The target is ribonuclease P protein component 2 from a Candidatus Woesearchaeota archaeon, a subunit of the enzyme that trims precursor tRNAs. The site spans a helical surface, the strands beside it and nearby loops, and the binder is a helical minibinder of 75 residues.

Target sequence: MAAIKALMPSQREKKRYLAFEAIAEKEFANSIMKLVVREITKFLGELGMAKAGIMIIPTQKNNQGILRIDHKHVNEVKAALTLIKEIDNQQVIVRSLGVSGILNKAQVYTR

Starting binder: MDFKELLKFDPDETIEEISKIDPKAGEVFKEGLEKEIPDMNYLLHNIKHNIADMEDKDDKRSFLRIFARVVEAAQ

Predicted structure:
């Protein structure tokens, strides 16, 4: 028997969760997420942001974050993170901690 | 971890690693380093860390090509 709905891509979420962290000499007093998203927007532009479907996922640590991204645009967002050189007037390194299609798995990367 | 220790890496070794994945991107990054484009060590360090968590060579190549174009535009 053929599957009644053989095509299920719209039923599988085509999203990825990118966990990242910022490393700097001074601890961040507040979450870096707004500043990171601003820098990504500068790289992608407003149209690119709309296509990427970026959603902020809350995390515990000020220097970490998780973004939900359309799977086709993960590499563009990773590239944007690499371009971030400064947050709060201090040099930073922003790096990926991991990418997963499952939110719970991405959250483990930020623990 | 000392932030300045993260910036102390071998850019030539990193470019060799990149060249094994995408020779054209490796050439662009090598030229950018030789021309002393600002922040090349920082950029290469971040690229190395970001590709380390990728498993698919095609994904790594696509990522590197995006940054090769950024470096070319910075010249």
């Amino acid at each position: 028997m053929a599957a009644i709905k053989a095509l299920m891509p719209s039923q599988r979420e085509k999203k990825r969760y990118l966990a990242f962290e910022a490393i700097a000499e001074k601890e961040f007093a507040n979450s870096i997420m707004k500043l990171v998203v601003r820098e990504i927007t500068k790289f992608l532009g407003e149209l690119g942001m709309a296509k990427a479907g970026i959603m902020i996922i809350p995390t515990q640590k000020n220097n970490q974050g998780i973004l939900r991204i359309d799977h086709k645009h993960v590499n563009e967002v990773k590239a944007a993170l690499t371009l971030i050189k400064e947050i709060d007037n201090q040099q930073v390194i922003v790096r990926s901690l991991g990418v997963s299609g499952i939110l719970n798995k991405a959250q483990v990367y930020t623990r | 971890m000392d932030f300045k220790e993260l910036l102390k890496f071998d850019p030539d070794e990193t470019i060799e690693e990149i060249s094994k994945i995408d020779p054209k991107a490796g050439e662009v990054f090598k030229e950018g380093l030789e021309k002393e484009i600002p922040d090349m060590n920082y950029l290469l360090h971040n690229i190395k860390h970001n590709i380390a968590d990728m498993e698919d060579k095609d994904d790594k190549r696509s990522f590197l090509r995006i940054f090769a174009r950024v470096v070319e535009a910075a010249q």

Every structure and binding outcome here is computed, not measured.

The first candidate changes binder histidine 49 to leucine, in helix 4, where the histidine only grazes target Arg95. Introduced into this binder, the mutation is a large improvement for predicted binding. Leucine just brushes target Ile93 and Arg95, while binder His45 loses contact with Ile93, so the contacts don't explain the gain. Leu49 joins the parent sequence, the best design so far, on which each new candidate is built.

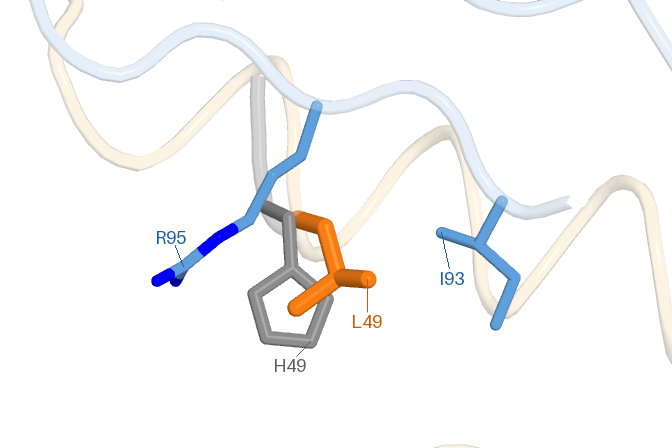
Histidine 49 to leucine near target Ile93 and Arg95, with the old side chain gray, the new one orange and target residues blue. Throughout, dashed lines are the polar contacts of just the one model drawn; some don't hold up in repeat predictions, and the text doesn't count them.

Next door is asparagine 50 to leucine. The asparagine hydrogen bonds to target Lys78, Thr82 and the backbone of Val94 and Ser96, and rests against Arg95. The predicted consequence is greatly weakened binding. No reliable pose emerges, probably because leucine gives up the side-chain hydrogen bonds without offering enough in return.

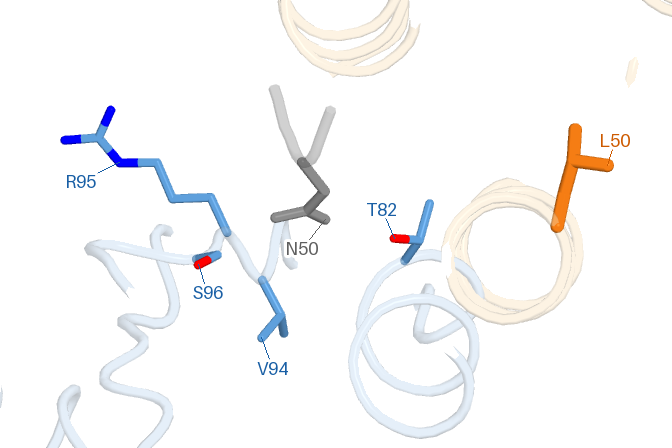
Asparagine 50 to leucine, overlaid on the parent pose, with target Thr82, Val94, Arg95 and Ser96.

In binder helix 5, phenylalanine 63 to glutamate replaces a ring lying against target Lys78 and Ala79. Modelled binding under this mutation is severely impaired, and the binder cannot be placed with confidence. Despite the lysine's charge, this spot seems to want nonpolar packing.

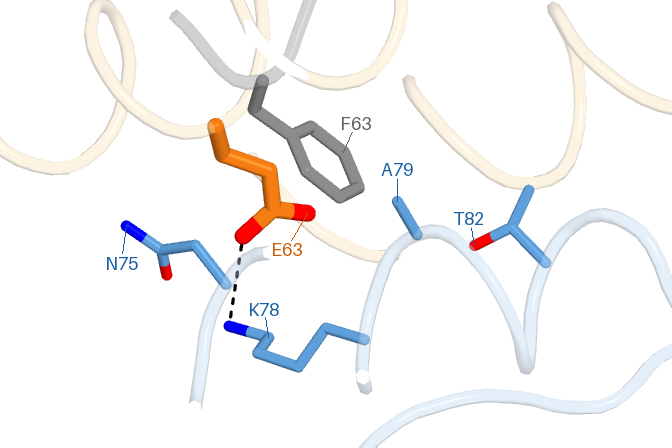
Phenylalanine 63 to glutamate, with target Asn75, Lys78, Ala79 and Thr82.

Another candidate pairs asparagine 46 to phenylalanine with asparagine 50 to serine. Binder Asn46 touches target Thr82 and hydrogen bonds to its backbone, while Asn50 links the target's helix and strand. With both mutations, predicted binding comes out far weaker than for the parent sequence, with no dependable pose. The ring may crowd Thr82, or serine may be too short to reach its partners.

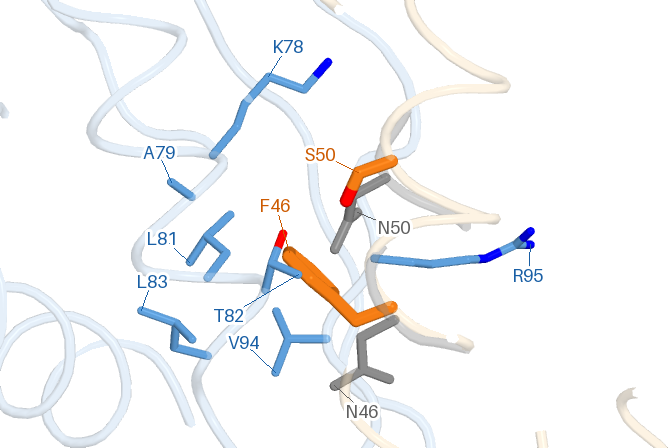
Asparagine 46 to phenylalanine and asparagine 50 to serine, overlaid on the parent pose near target Lys78, Thr82, Leu83 and Val94.

Asparagine 46 to tyrosine changes that contact with target Thr82 alone. Under this variant, the interaction is expected to be strongly disfavoured. The pose is uncertain, but a bulky ring plausibly fits poorly where a small amide meets the target backbone.

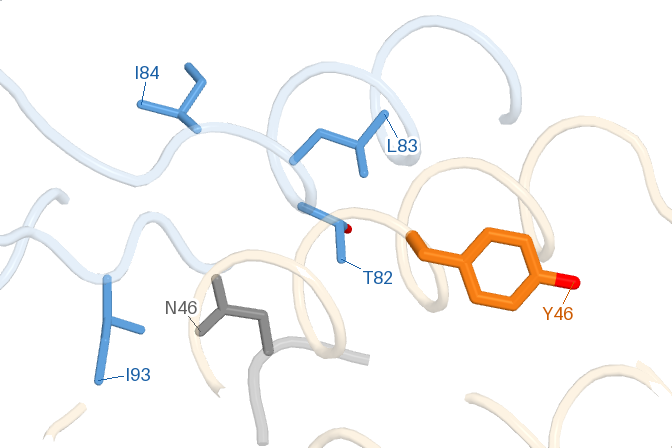
Asparagine 46 to tyrosine, overlaid on the parent pose, with target Thr82, Leu83, Ile84 and Ile93.

Phenylalanine 67 to aspartate swaps out a helix 5 ring that covers target Ala79, Thr82 and Leu83. Basically, it pushes predicted binding sharply downward. No convincing complex forms, likely because burying a charge on this mostly nonpolar patch is costly.

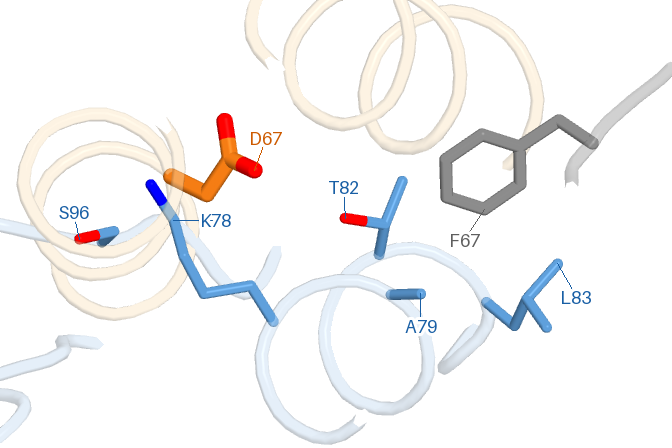
Phenylalanine 67 to aspartate, overlaid on the parent pose near target Ala79, Thr82 and Leu83.

Next, phenylalanine 3 to valine comes with asparagine 46 to leucine. From binder helix 1, Phe3 touches target Ile23, Ala24, Glu25, Gln91, Val92 and Ile93, while Asn46 holds the backbone of target Thr82. Introduced together, the mutations are a major setback for computed binding and leave the pose unresolved. Lost packing and a lost hydrogen bond could both contribute.

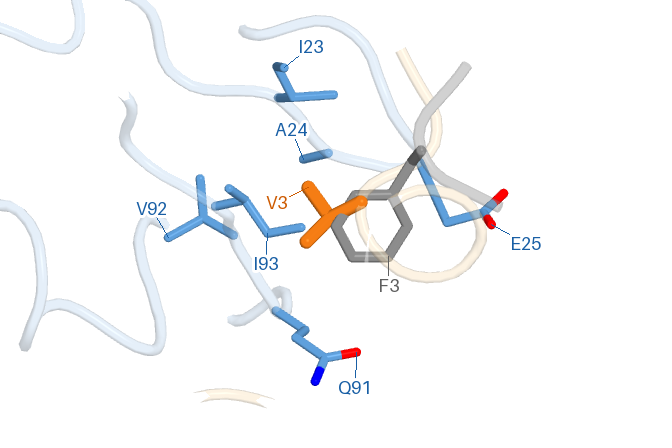
Phenylalanine 3 to valine, overlaid on the parent pose near target Ile23, Glu25, Gln91 and Ile93.

Aspartate 53 to tyrosine alters a binder loop residue that forms a salt bridge with target Lys78 and a hydrogen bond with Ser96. The consequence is much weaker predicted binding, without a trustworthy pose. Tyrosine cannot supply the negative charge, and its bulk may also get in the way.

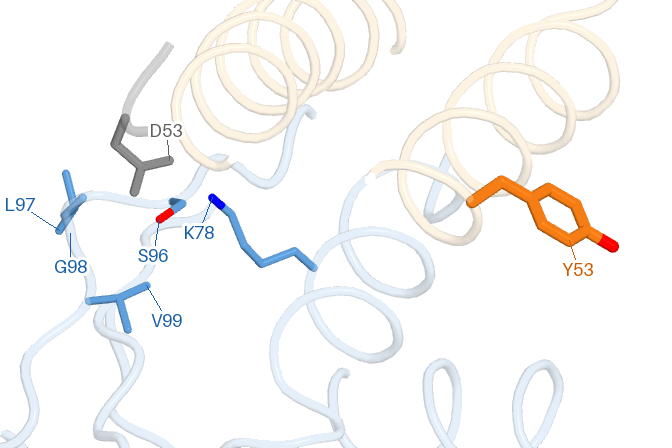
Aspartate 53 to tyrosine, overlaid on the parent pose near target Lys78, Ser96 and Leu97.

Phenylalanine 3 to valine now appears alone, replacing the ring that spans the target segments around Ile23 and Ile93. Modelled binding under this mutation is heavily impaired. Valine reaches only Ile93, which suggests that being hydrophobic is not enough here and that the ring's breadth matters.

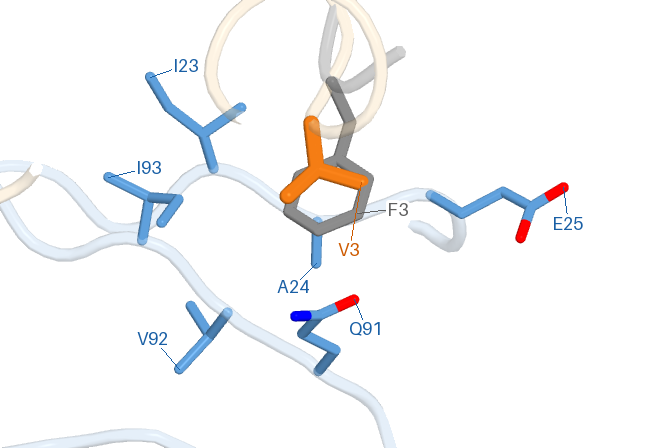
Phenylalanine 3 to valine, with target Ile23, Ala24, Glu25, Gln91, Val92 and Ile93.

Valine 70 to arginine changes a helix 5 residue with no consistent target contact. With this mutation, predicted binding comes out stronger than for the parent sequence. Arginine leans on target Leu83, so the benefit may come from the reach of its long side chain. Arg70 is carried forward.

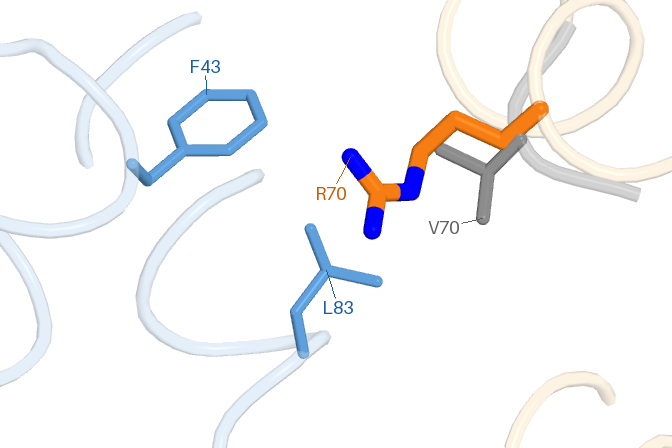
Valine 70 to arginine, with target Phe43 and Leu83.

On the same helix, serine 62 to aspartate accompanies phenylalanine 67 to isoleucine. The serine has no regular partner, and the ring covers target Ala79, Thr82 and Leu83. Under this variant, the interaction is predicted to be favoured. Asp62 hydrogen bonds to target Asn75, and Ile67 stays against Ala79 and Thr82. Elsewhere, binder Leu43 picks up target Leu83, binder Met54 meets target Lys78, and binder Tyr42 bonds to the backbone of target Ile93. The new polar contact, a closer overall fit or both may be responsible. Both mutations enter the parent sequence.

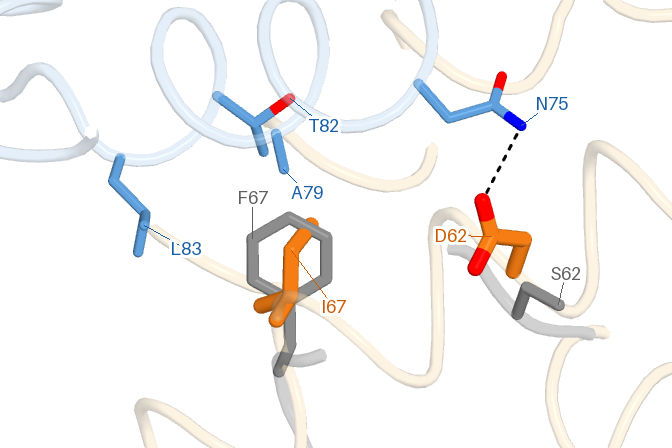
Serine 62 to aspartate and phenylalanine 67 to isoleucine, with target Asn75, Ala79, Thr82 and Leu83.

Asparagine 50 to tryptophan revisits the hydrogen bonds to target Lys78, Thr82, Val94 and Ser96. Basically, it moves predicted binding almost nowhere. Tryptophan keeps a bond to the Val94 backbone and nestles among target Leu18, Lys78, Leu81, Thr82 and Val94 through Ser96. That broad packing seems to offset the lost hydrogen bonds and the loss of binder Asp53's salt bridge. The parent sequence keeps Asn50.

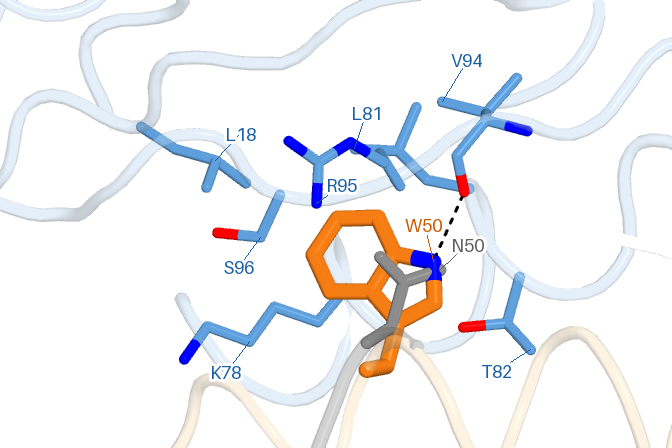
Asparagine 50 to tryptophan, near target Leu18, Lys78, Leu81, Thr82 and Val94.

Isoleucine 67 to alanine is combined with arginine 70 to lysine. The isoleucine sits on target Ala79 and Thr82, and the arginine now touches target Phe43 as well as Leu83. Introduced into this binder, the pair is a large setback for modelled binding, with no clear placement. Both side chains shrink, perhaps thinning the packing along helix 5, though neither can be blamed individually.

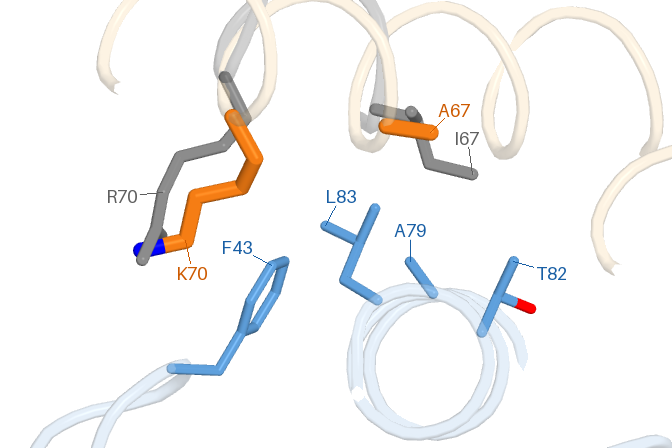
Isoleucine 67 to alanine and arginine 70 to lysine, with target Phe43, Ala79, Thr82 and Leu83.

Tyrosine 42 to leucine and phenylalanine 63 to leucine replace two binder rings. Tyr42, in helix 4, contacts target Lys85, Gln91 and Ile93 and bonds to the backbone of Val92 and Ile93. Phe63 lies on target Lys78, Ala79 and Thr82. With these mutations, computed binding comes out far weaker than for the parent sequence. Both leucines still pack in roughly the same places, but the tyrosine's hydrogen bonds vanish, and binder Asn50 and Met54 lose contacts with target Lys78. The missing hydroxyl is a plausible cause, although the pairing prevents a firm assignment.

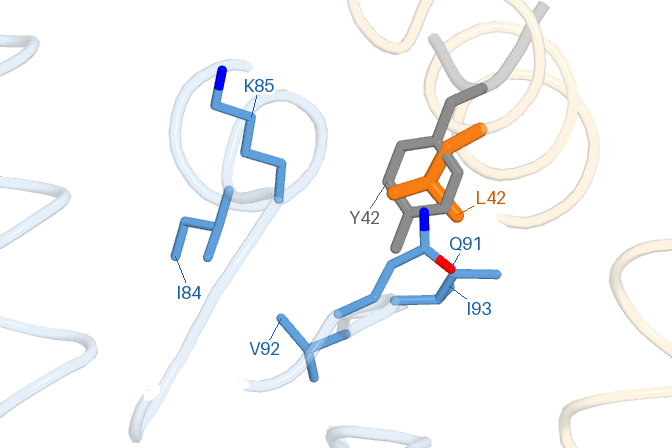
Tyrosine 42 to leucine, near target Lys85, Gln91, Val92 and Ile93.

Leucine 49 to lysine changes a residue that by now rests on target Ile93. Predicted binding under this mutation is badly impaired. Lysine lies against target Arg95 instead, and target Lys78 loses its backbone hydrogen bond with binder Asn50 and its salt bridge with binder Asp53. Bringing two positive charges together may unsettle this whole stretch.

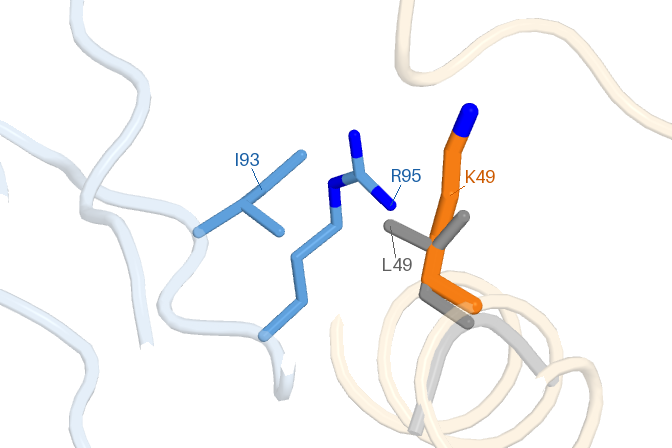
Leucine 49 to lysine, with target Ile93 and Arg95.

Phenylalanine 63 to methionine comes with arginine 70 to valine. The ring contacts target Lys78, Ala79 and Thr82, and the arginine reaches target Phe43 and Leu83. With this pair, predicted binding comes out much weaker than for the parent sequence, and no reliable pose is found. Valine undoes an earlier gain, and flexible methionine may be a poor substitute for a flat ring, but their shares are unknown.

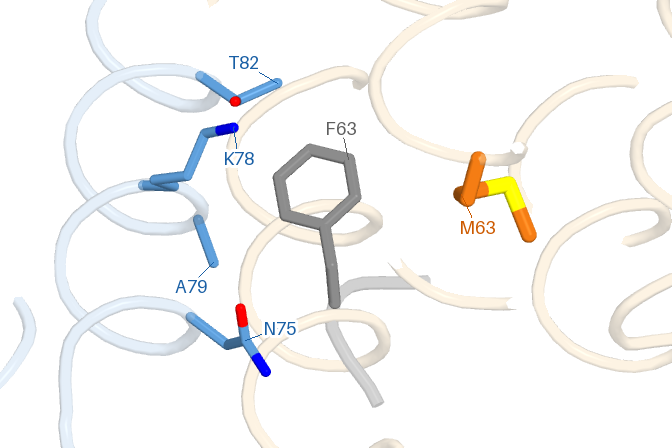
Phenylalanine 63 to methionine, overlaid on the parent pose, with target Asn75, Lys78, Ala79 and Thr82.

The best design overall carries histidine 49 to leucine, serine 62 to aspartate, phenylalanine 67 to isoleucine and valine 70 to arginine. Its interface is confidently modelled, and its predicted binding is far better than that of the starting binder.

Final binder: MDFKELLKFDPDETIEEISKIDPKAGEVFKEGLEKEIPDMNYLLHNIKLNIADMEDKDDKRDFLRIIARRVEAAQ

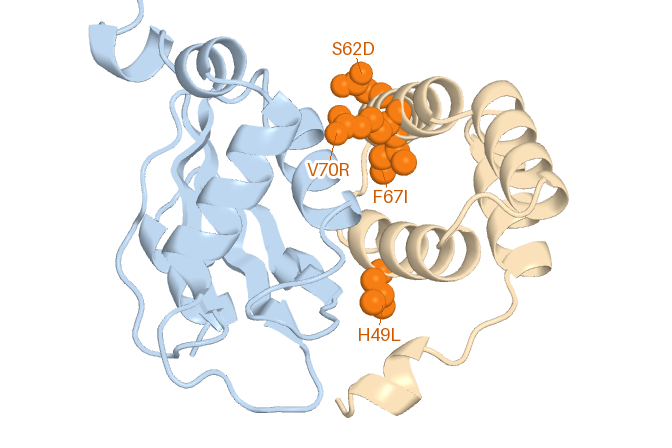
The final complex, with the target pale blue, the binder pale orange and side chains that differ from the start as orange spheres.

So what does this target want? Along its strands and loops, the predictions favour a broad ring at binder position 3, leucine at 49 and, on evidence from a paired mutation, a tyrosine at 42 that can bond to the target backbone. In the middle of the site they favour a small amide at 46 and an aspartate at 53 facing target Lys78. Position 50 works with either asparagine's hydrogen bonds or tryptophan's extensive packing.

Against the target's helices, the predictions favour phenylalanine at binder position 63, a sizeable hydrophobic residue at 67 and arginine's long reach at 70, with Ile67 and Asp62 supported as a pair. They argue against acidic residues at 63 or 67, lysine at 49, leucine at 50, tyrosine at 46 or 53, and shrinking position 3 to valine.